# Shaping a minibinder against a TIGR02391 family protein

The target is a TIGR02391 family protein from Gammaproteobacteria, possibly a single domain of it. Its binding site runs along a helix near the N-terminus and takes in nearby strands and a loop. The 71-residue binder meets it with an N-terminal loop and two helices.

Target sequence: MPVDKDHAYELLKAFGKLEFEPKRHGAFFQTRWTRSEPPTPYLVADVDWHIVDAAVRRMGNAFSVLVDQPHRDRLLRDRQRRPMKQKIAMREDGSPYAKFSEHQLPQNDAEALVVAMRRVRNNLFHGGKEDSEEDPYAEDDAWALDATAVAKALLPLVQARRLAP

Starting binder: QRRRPRLSRSEREILREFMAELAREAEEAFAEFLRASRGGDSASRDEIARELEFLADMLRELQRFLEEYMQ

All structures and binding outcomes here are computed, not measured. Each variant is compared with the parent sequence, the best design up to that point.

## Helix 2 and the N-terminal loop

With L7Q/D57A/E61P, predicted affinity falls sharply, and the model finds no reliable pose. In the parent, the binder's Asp57 and Glu61 both form salt bridges with target Lys23, and Asp57 also rests on target Phe20. Binder Leu7 only grazes the target. Removing both acids and putting proline into helix 2 could each do harm, but their effects cannot be separated.

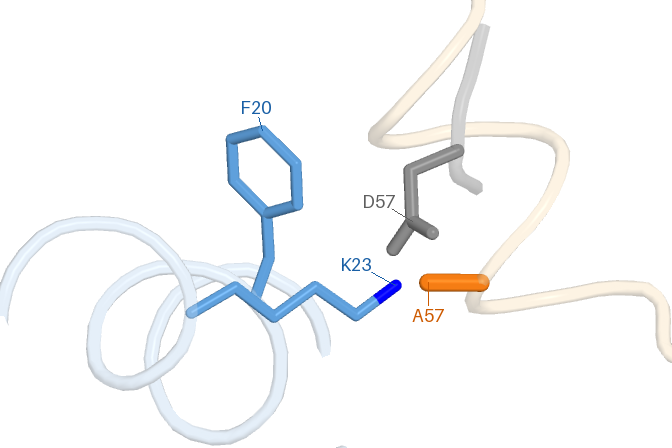
D57A beside target Phe20 and Lys23, with the old side chain in gray, the new one in orange and target residues in blue. Here and below, any dashes link polar atoms that lie close in one sampled model; the discussion ignores those that don't recur across predictions.

The predicted effect of R4Y/F54S/M58L on binding is strongly unfavorable, with no dependable placement on the target. Binder Phe54 normally covers target Lys13, Gly16, Lys17 and Phe20, while Met58 meets target Leu12 and Lys13, and Arg4 lies on target Ile88. A small, polar serine is unlikely to replace the ring's broad surface, though the other substitutions may contribute.

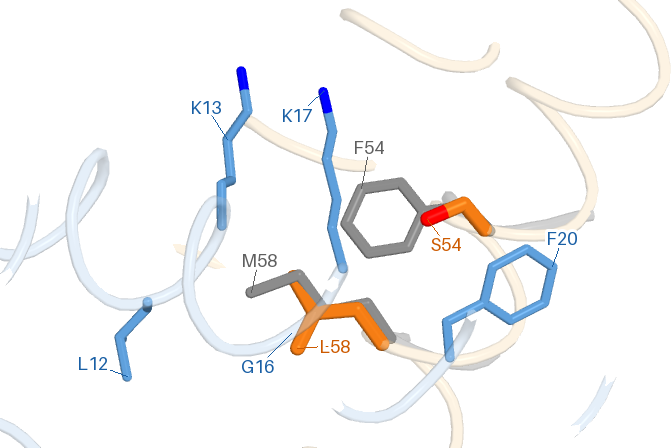
F54S and M58L laid onto the parent pose, near target Leu12, Lys13, Gly16, Lys17 and Phe20.

If the binder acquires R50K, the complex is expected to be much less stable, and its arrangement becomes uncertain. Binder Arg50 forms a salt bridge with target Glu21 and lies against target Arg24 despite their like charges. Lysine keeps the charge, so the difference may lie in arginine's reach and its flat guanidinium group, which can stack on another arginine.

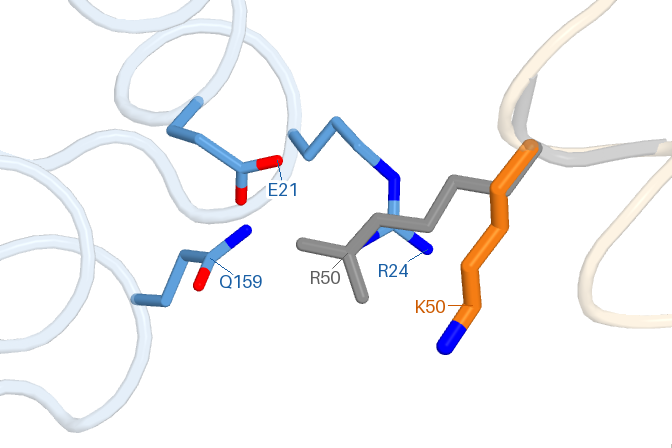
R50K laid onto the parent pose, near target Glu21 and Arg24.

## Around target Tyr9, Ile88 and Phe125

For the F18A variant, predicted affinity falls relative to the parent. Phe18, in binder helix 1, spans target Lys5, Ala8, Tyr9, Leu12 and Phe125, whereas alanine reaches only Tyr9. Binder Leu7 and Glu17 pick up packing on target Phe125 and Lys5, respectively, and binder Arg4 leaves target Ile88. These adjustments apparently cannot make up for the space the ring filled.

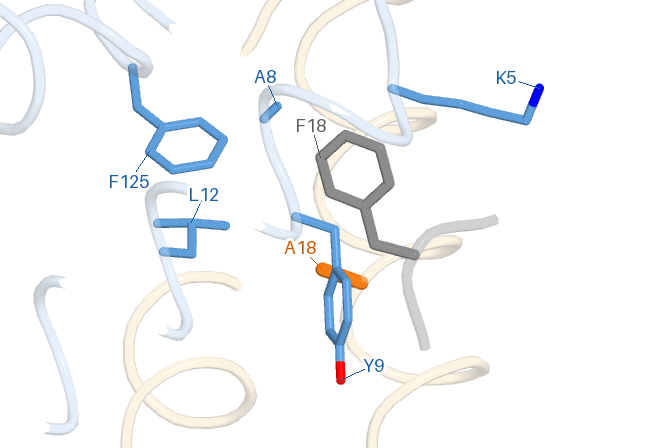
F18A among target Lys5, Ala8, Tyr9, Leu12 and Phe125.

Grafting R3I/P5L/M58L onto the parent greatly loosens its predicted grip, leaving no trustworthy pose. In the parent's loop, Arg3 touches target Pro96, and Pro5 sits against target Ile88, Pro96, Tyr97 and Gly127. In helix 2, Met58 gives way to a shorter, branched side chain. All the replacements are nonpolar, and the contacts do not reveal which is responsible.

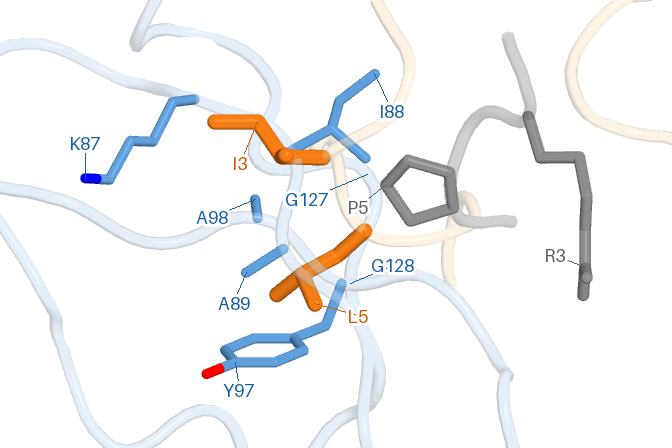
P5L and R3I laid onto the parent pose, near target Ile88, Tyr97, Ala98 and Gly127.

With I14N in place, the target is predicted to be engaged far less well, and no clear binding mode emerges. Ile14 of binder helix 1 lies against target Phe125. Asparagine puts a polar amide beside that ring and is also a poor helix former, so the cost may go beyond the lost contact.

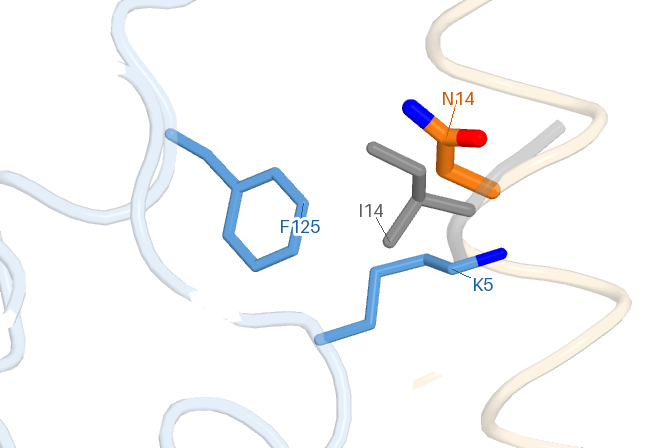
I14N laid onto the parent pose, near target Lys5 and Phe125.

With E11Q/L15I/E51K, computed affinity drops steeply, and the binder cannot be placed with confidence. Binder Glu11 and Leu15 both contact target Phe125, and Glu11 also hydrogen-bonds to the backbone of target His126 and Gly127. Glutamine may be a weaker partner for that backbone, and isoleucine branches differently from leucine. Binder Glu51 scarcely meets target Lys17, but reversing its charge could add repulsion. Any of these might matter.

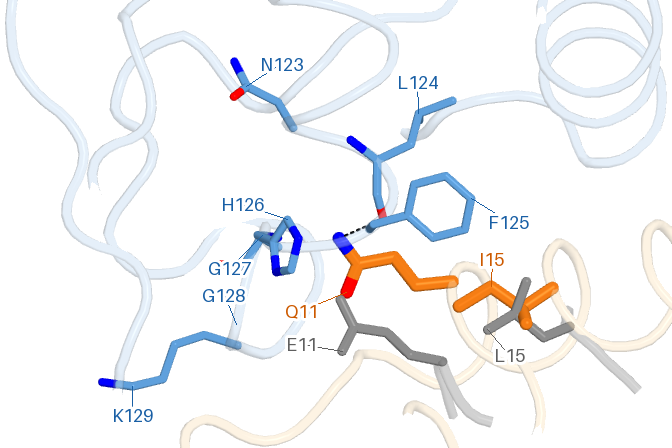
E11Q and L15I beside target Phe125, His126 and Gly127.

## The charged flanks of the helices

The modelled effect of A26L/E47A/E53Q is strongly unfavorable, and the pose is unresolved. Binder Ala26 and Glu47 have no persistent target contact, while Glu53 rests on target Phe20. Losing negative charge opposite a helix rich in lysine and arginine may hurt, but the direct contacts explain little of so large a change.

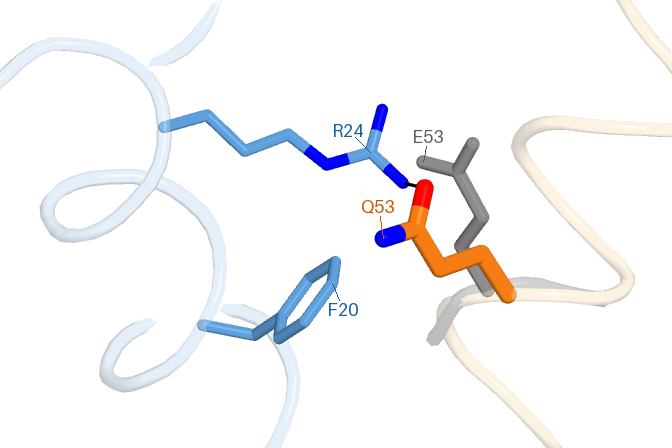
E53Q near target Phe20 and Arg24.

Once the binder acquires E21R, the complex is predicted to be more stable. Glu21 of binder helix 1 packs against target Tyr9. Arginine keeps that contact and adds a salt bridge to target Asp6, while binder Phe65 gains contact with target Phe125. The likely benefit is a long side chain that can lie along the ring and still reach an opposite charge. This variant becomes the parent sequence.

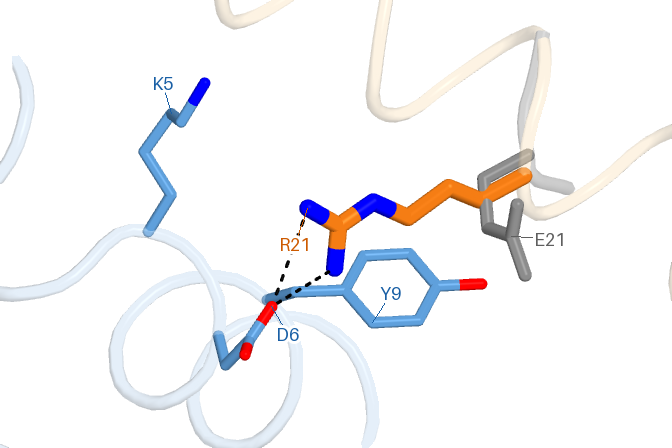
E21R near target Lys5, Asp6 and Tyr9.

For the E25K variant, predicted affinity falls far below the new parent's, with no credible pose. One helical turn beyond Arg21, binder Glu25 packs on and hydrogen-bonds to target Tyr9 and forms a salt bridge with target Lys13. Lysine would turn that attraction into repulsion. Neighboring positions on one helix can thus favor opposite charges, depending on their partners.

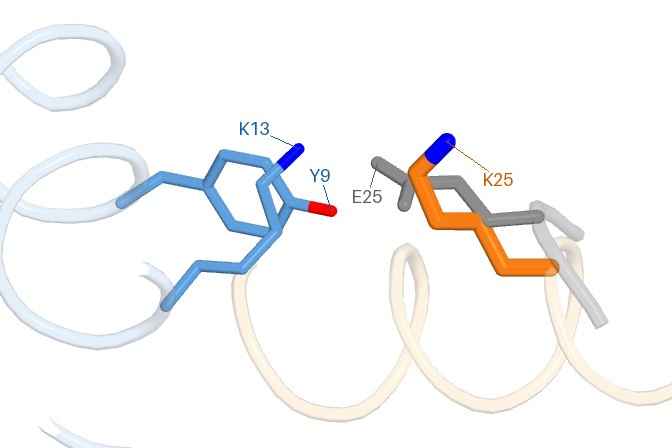
E25K beside target Tyr9 and Lys13.

## Aromatic contacts and the approach to helix 1

Grafting P5S/F18P/E51P onto the parent weakens its predicted grip severely, and the model settles on no reliable complex. Binder Pro5 lies against target Ile88, Pro96, Tyr97 and Ala98, binder Phe18 covers target Lys5, Ala8, Tyr9 and Leu12, and binder Glu51 brushes target Lys17. The variant strips away packing surface and puts a proline, which lacks a backbone NH, into each helix. Both packing and fold may suffer.

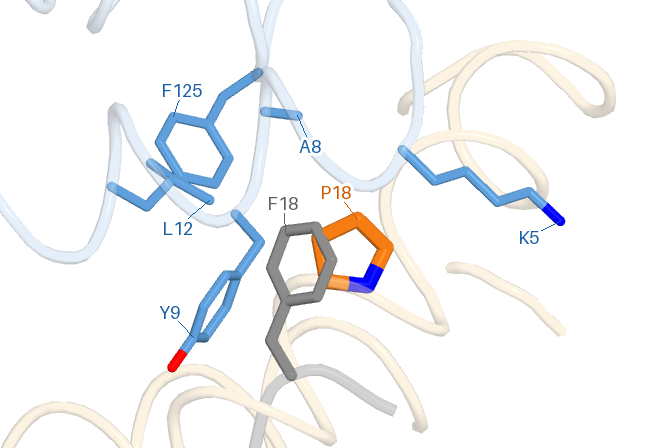
F18P among target Lys5, Ala8, Tyr9, Leu12 and Phe125.

With F54V in place, the modelled binder engages the target less well than the parent does. Valine retains target Lys17 and Phe20 but no longer reaches Lys13 or Gly16. Binder Met58 picks up Gly16 while losing target Leu12, and binder Glu53 comes off Phe20. Being nonpolar seems insufficient here: the position appears to need a ring's breadth.

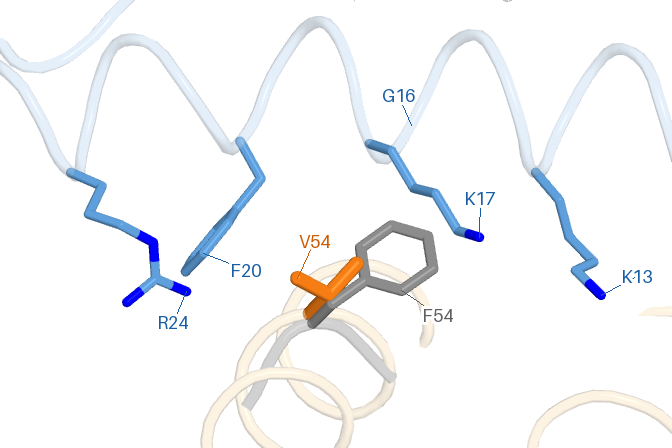
F54V against target Lys13, Gly16, Lys17 and Phe20.

With R6I/L7V/S8N, predicted affinity stays about where it was, although the pose shifts. Binder Arg6 only skims target Gly127, whereas Ile6 packs on target Ile88, Pro96, Tyr97 and Gly127, with a backbone-to-backbone hydrogen bond to Gly127. Val7 firms up a marginal contact with target Phe125, and Asn8 meets Gly127 where Ser8 met target Glu130. However, binder Pro5 loses target Pro96, Tyr97 and Ala98. The loop seems to trade one set of contacts for another, and the parent is retained.

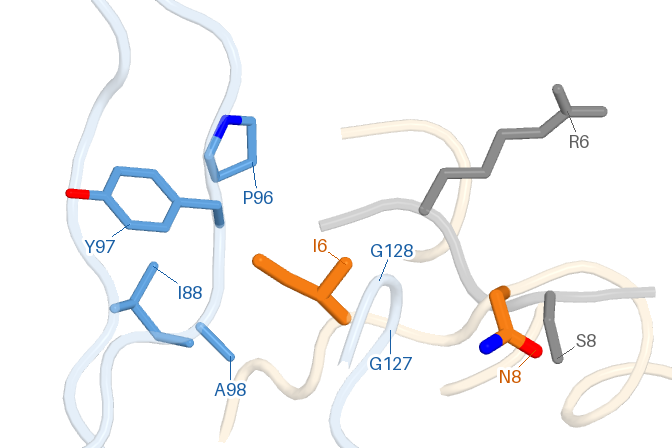
R6I and S8N near target Ile88, Pro96, Tyr97 and Gly127, with the old binder laid onto the new pose.

The predicted effect of S10E on binding is essentially null. Ser10, at the start of binder helix 1, has only a glancing contact with target Glu130, and glutamate finds no lasting partner. The position probably lies too far out for this change to matter, and the substitution is not kept.

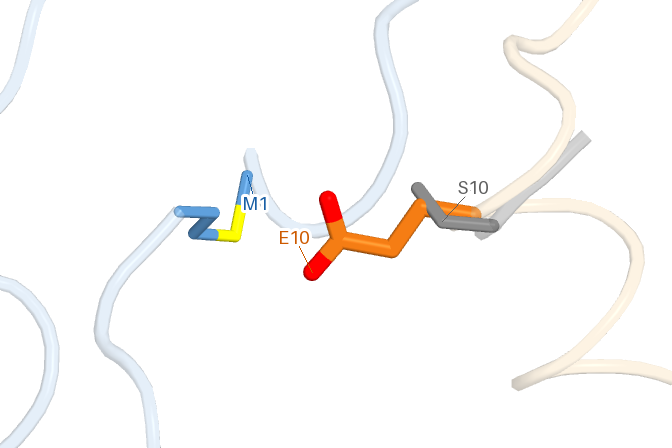
S10E with target Met1.

## Along the length of the interface

If the binder acquires P5L/L22F/D57W, the complex is expected to be more stable. In the binder's loop, Leu5 keeps target Ile88, Tyr97 and Ala98 and exchanges Pro96 for His126 and Gly127. In helix 1, Phe22 preserves leucine's packing on target Tyr9 and Lys13 and adds a backbone-mediated hydrogen bond with Tyr9. In helix 2, Trp57 gives up aspartate's salt bridge with target Lys23 but spreads across target Gly16, Glu19, Phe20 and Lys23.

Elsewhere, binder Glu51 gains salt bridges with target Lys13 and Lys17, and binder Arg50 gains a backbone-mediated hydrogen bond with target Arg24 as their charges move apart. Binder Met58 loses target Lys13, and binder Phe65 loses target Phe125. Broader packing plausibly drives the gain, though no single substitution can be credited. P5L also appeared in a much poorer variant, so its context matters. All three substitutions join E21R in the parent sequence.

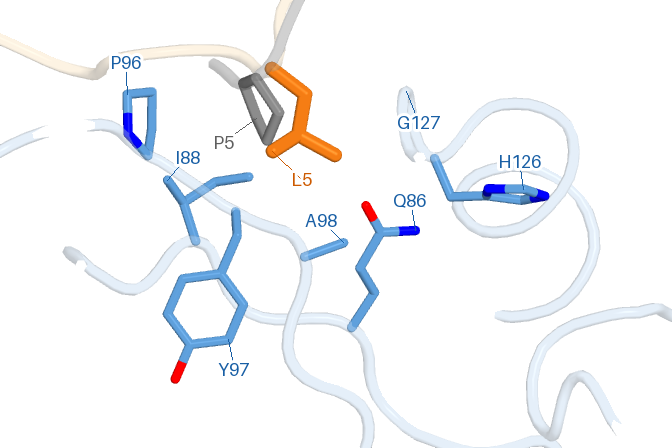
P5L among target Ile88, Pro96, Tyr97, Ala98, His126 and Gly127.

For the F54R variant, computed affinity falls sharply relative to this parent. Arginine keeps target Lys17 and Phe20 and forms a salt bridge with target Glu21, but abandons Lys13 and Gly16. Binder Met58 moves onto those residues and off target Leu12. Binder Glu51 loses its bridge to Lys13, and binder Arg50 its hydrogen bond with target Arg24. The new ion pair seems poor compensation for lost packing and an added positive charge among lysines.

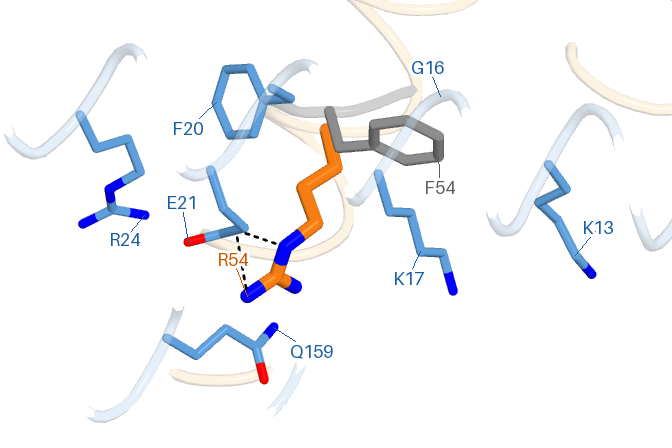
F54R near target Lys13, Gly16, Lys17, Phe20 and Glu21.

Grafting R3I/R50F/F54A onto the parent greatly loosens its modelled grip. Binder Ile3 packs on target Met90, which Arg3 merely grazed. Binder Phe50 contacts target Phe20, Glu21 and Arg24 but lacks the hydrogen bond seen with Arg50, and Ala54 retains only Phe20. Again, binder Met58 shifts from target Leu12 to Lys13 and Gly16, and binder Glu51 loses its bridge to Lys13. This echoes the other losses of Phe54, although the effects are not isolated.

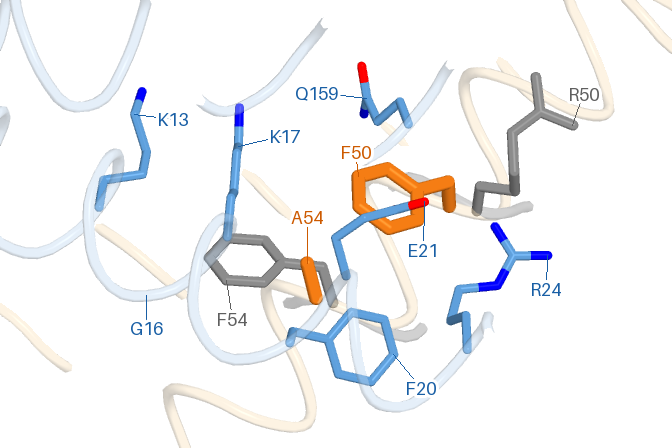
F54A and R50F near target Lys13, Gly16, Lys17, Phe20, Glu21 and Arg24.

With I14T in place, the target is predicted to be engaged about as well as by the parent. Binder Ile14 now touches target Met1, Lys5 and Phe125, while threonine keeps only Met1, and binder Arg50 again brings its charge close to target Arg24. These contacts therefore look dispensable in this parent. Threonine's branching and methyl group may explain why it fares better than asparagine, though the two were tested in different parents. Ile14 stays.

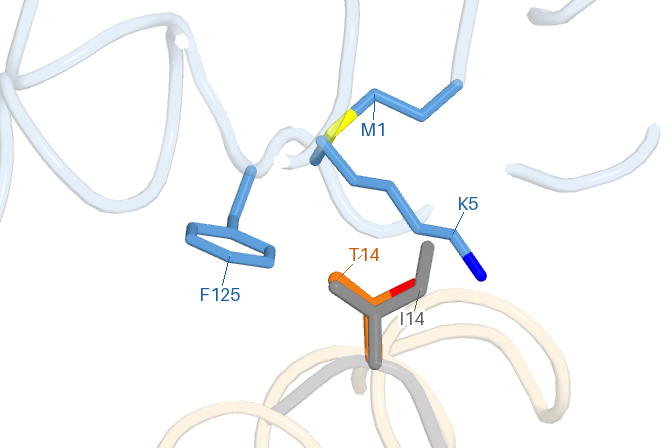
I14T near target Met1, Lys5 and Phe125.

## What the target wants from a binder

The best design carries P5L/E21R/L22F/D57W. It has a confidently modelled interface and is predicted to bind far better than the starting sequence.

Final binder: QRRRLRLSRSEREILREFMARFAREAEEAFAEFLRASRGGDSASRDEIARELEFLAWMLRELQRFLEEYMQ

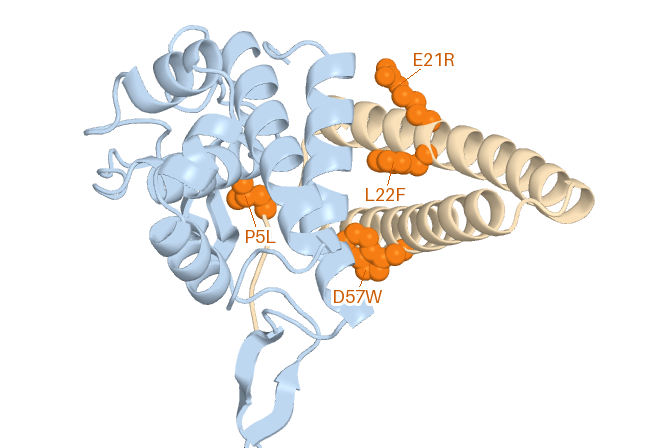
The final complex, with the target in pale blue, the binder in pale orange and side chains that differ from the start as orange spheres.

The predictions favor broad aromatic side chains against the target's N-terminal helix. Binder Phe18, over target Lys5, Ala8 and Tyr9, and binder Phe54, over target Lys13, Gly16, Lys17 and Phe20, have the clearest support. Binder Phe22 and Trp57 extend this surface and Leu5 packs against the target's strands, but these three are supported only as a group.

Around that packing, the predictions favor individually matched polar partners: binder Arg21 for target Asp6, binder Glu25 for target Tyr9 and Lys13, and arginine rather than lysine at binder position 50, beside target Arg24. The best design also pairs its Glu51 with target Lys13 and Lys17, sets Glu11 and Leu15 against the target's Phe125 region, and places Met58 on target Leu12, though none of these was tested alone.

The predictions argue against shrinking Phe18 or Phe54, placing a positive charge at binder position 25 or 54, and using asparagine at position 14. Variants with proline inside a helix also fare badly, always alongside other changes. Binder positions 6 to 8 and 10 accept the changes tried in the level variants with no predicted gain, a reminder that a new contact can simply displace an old one.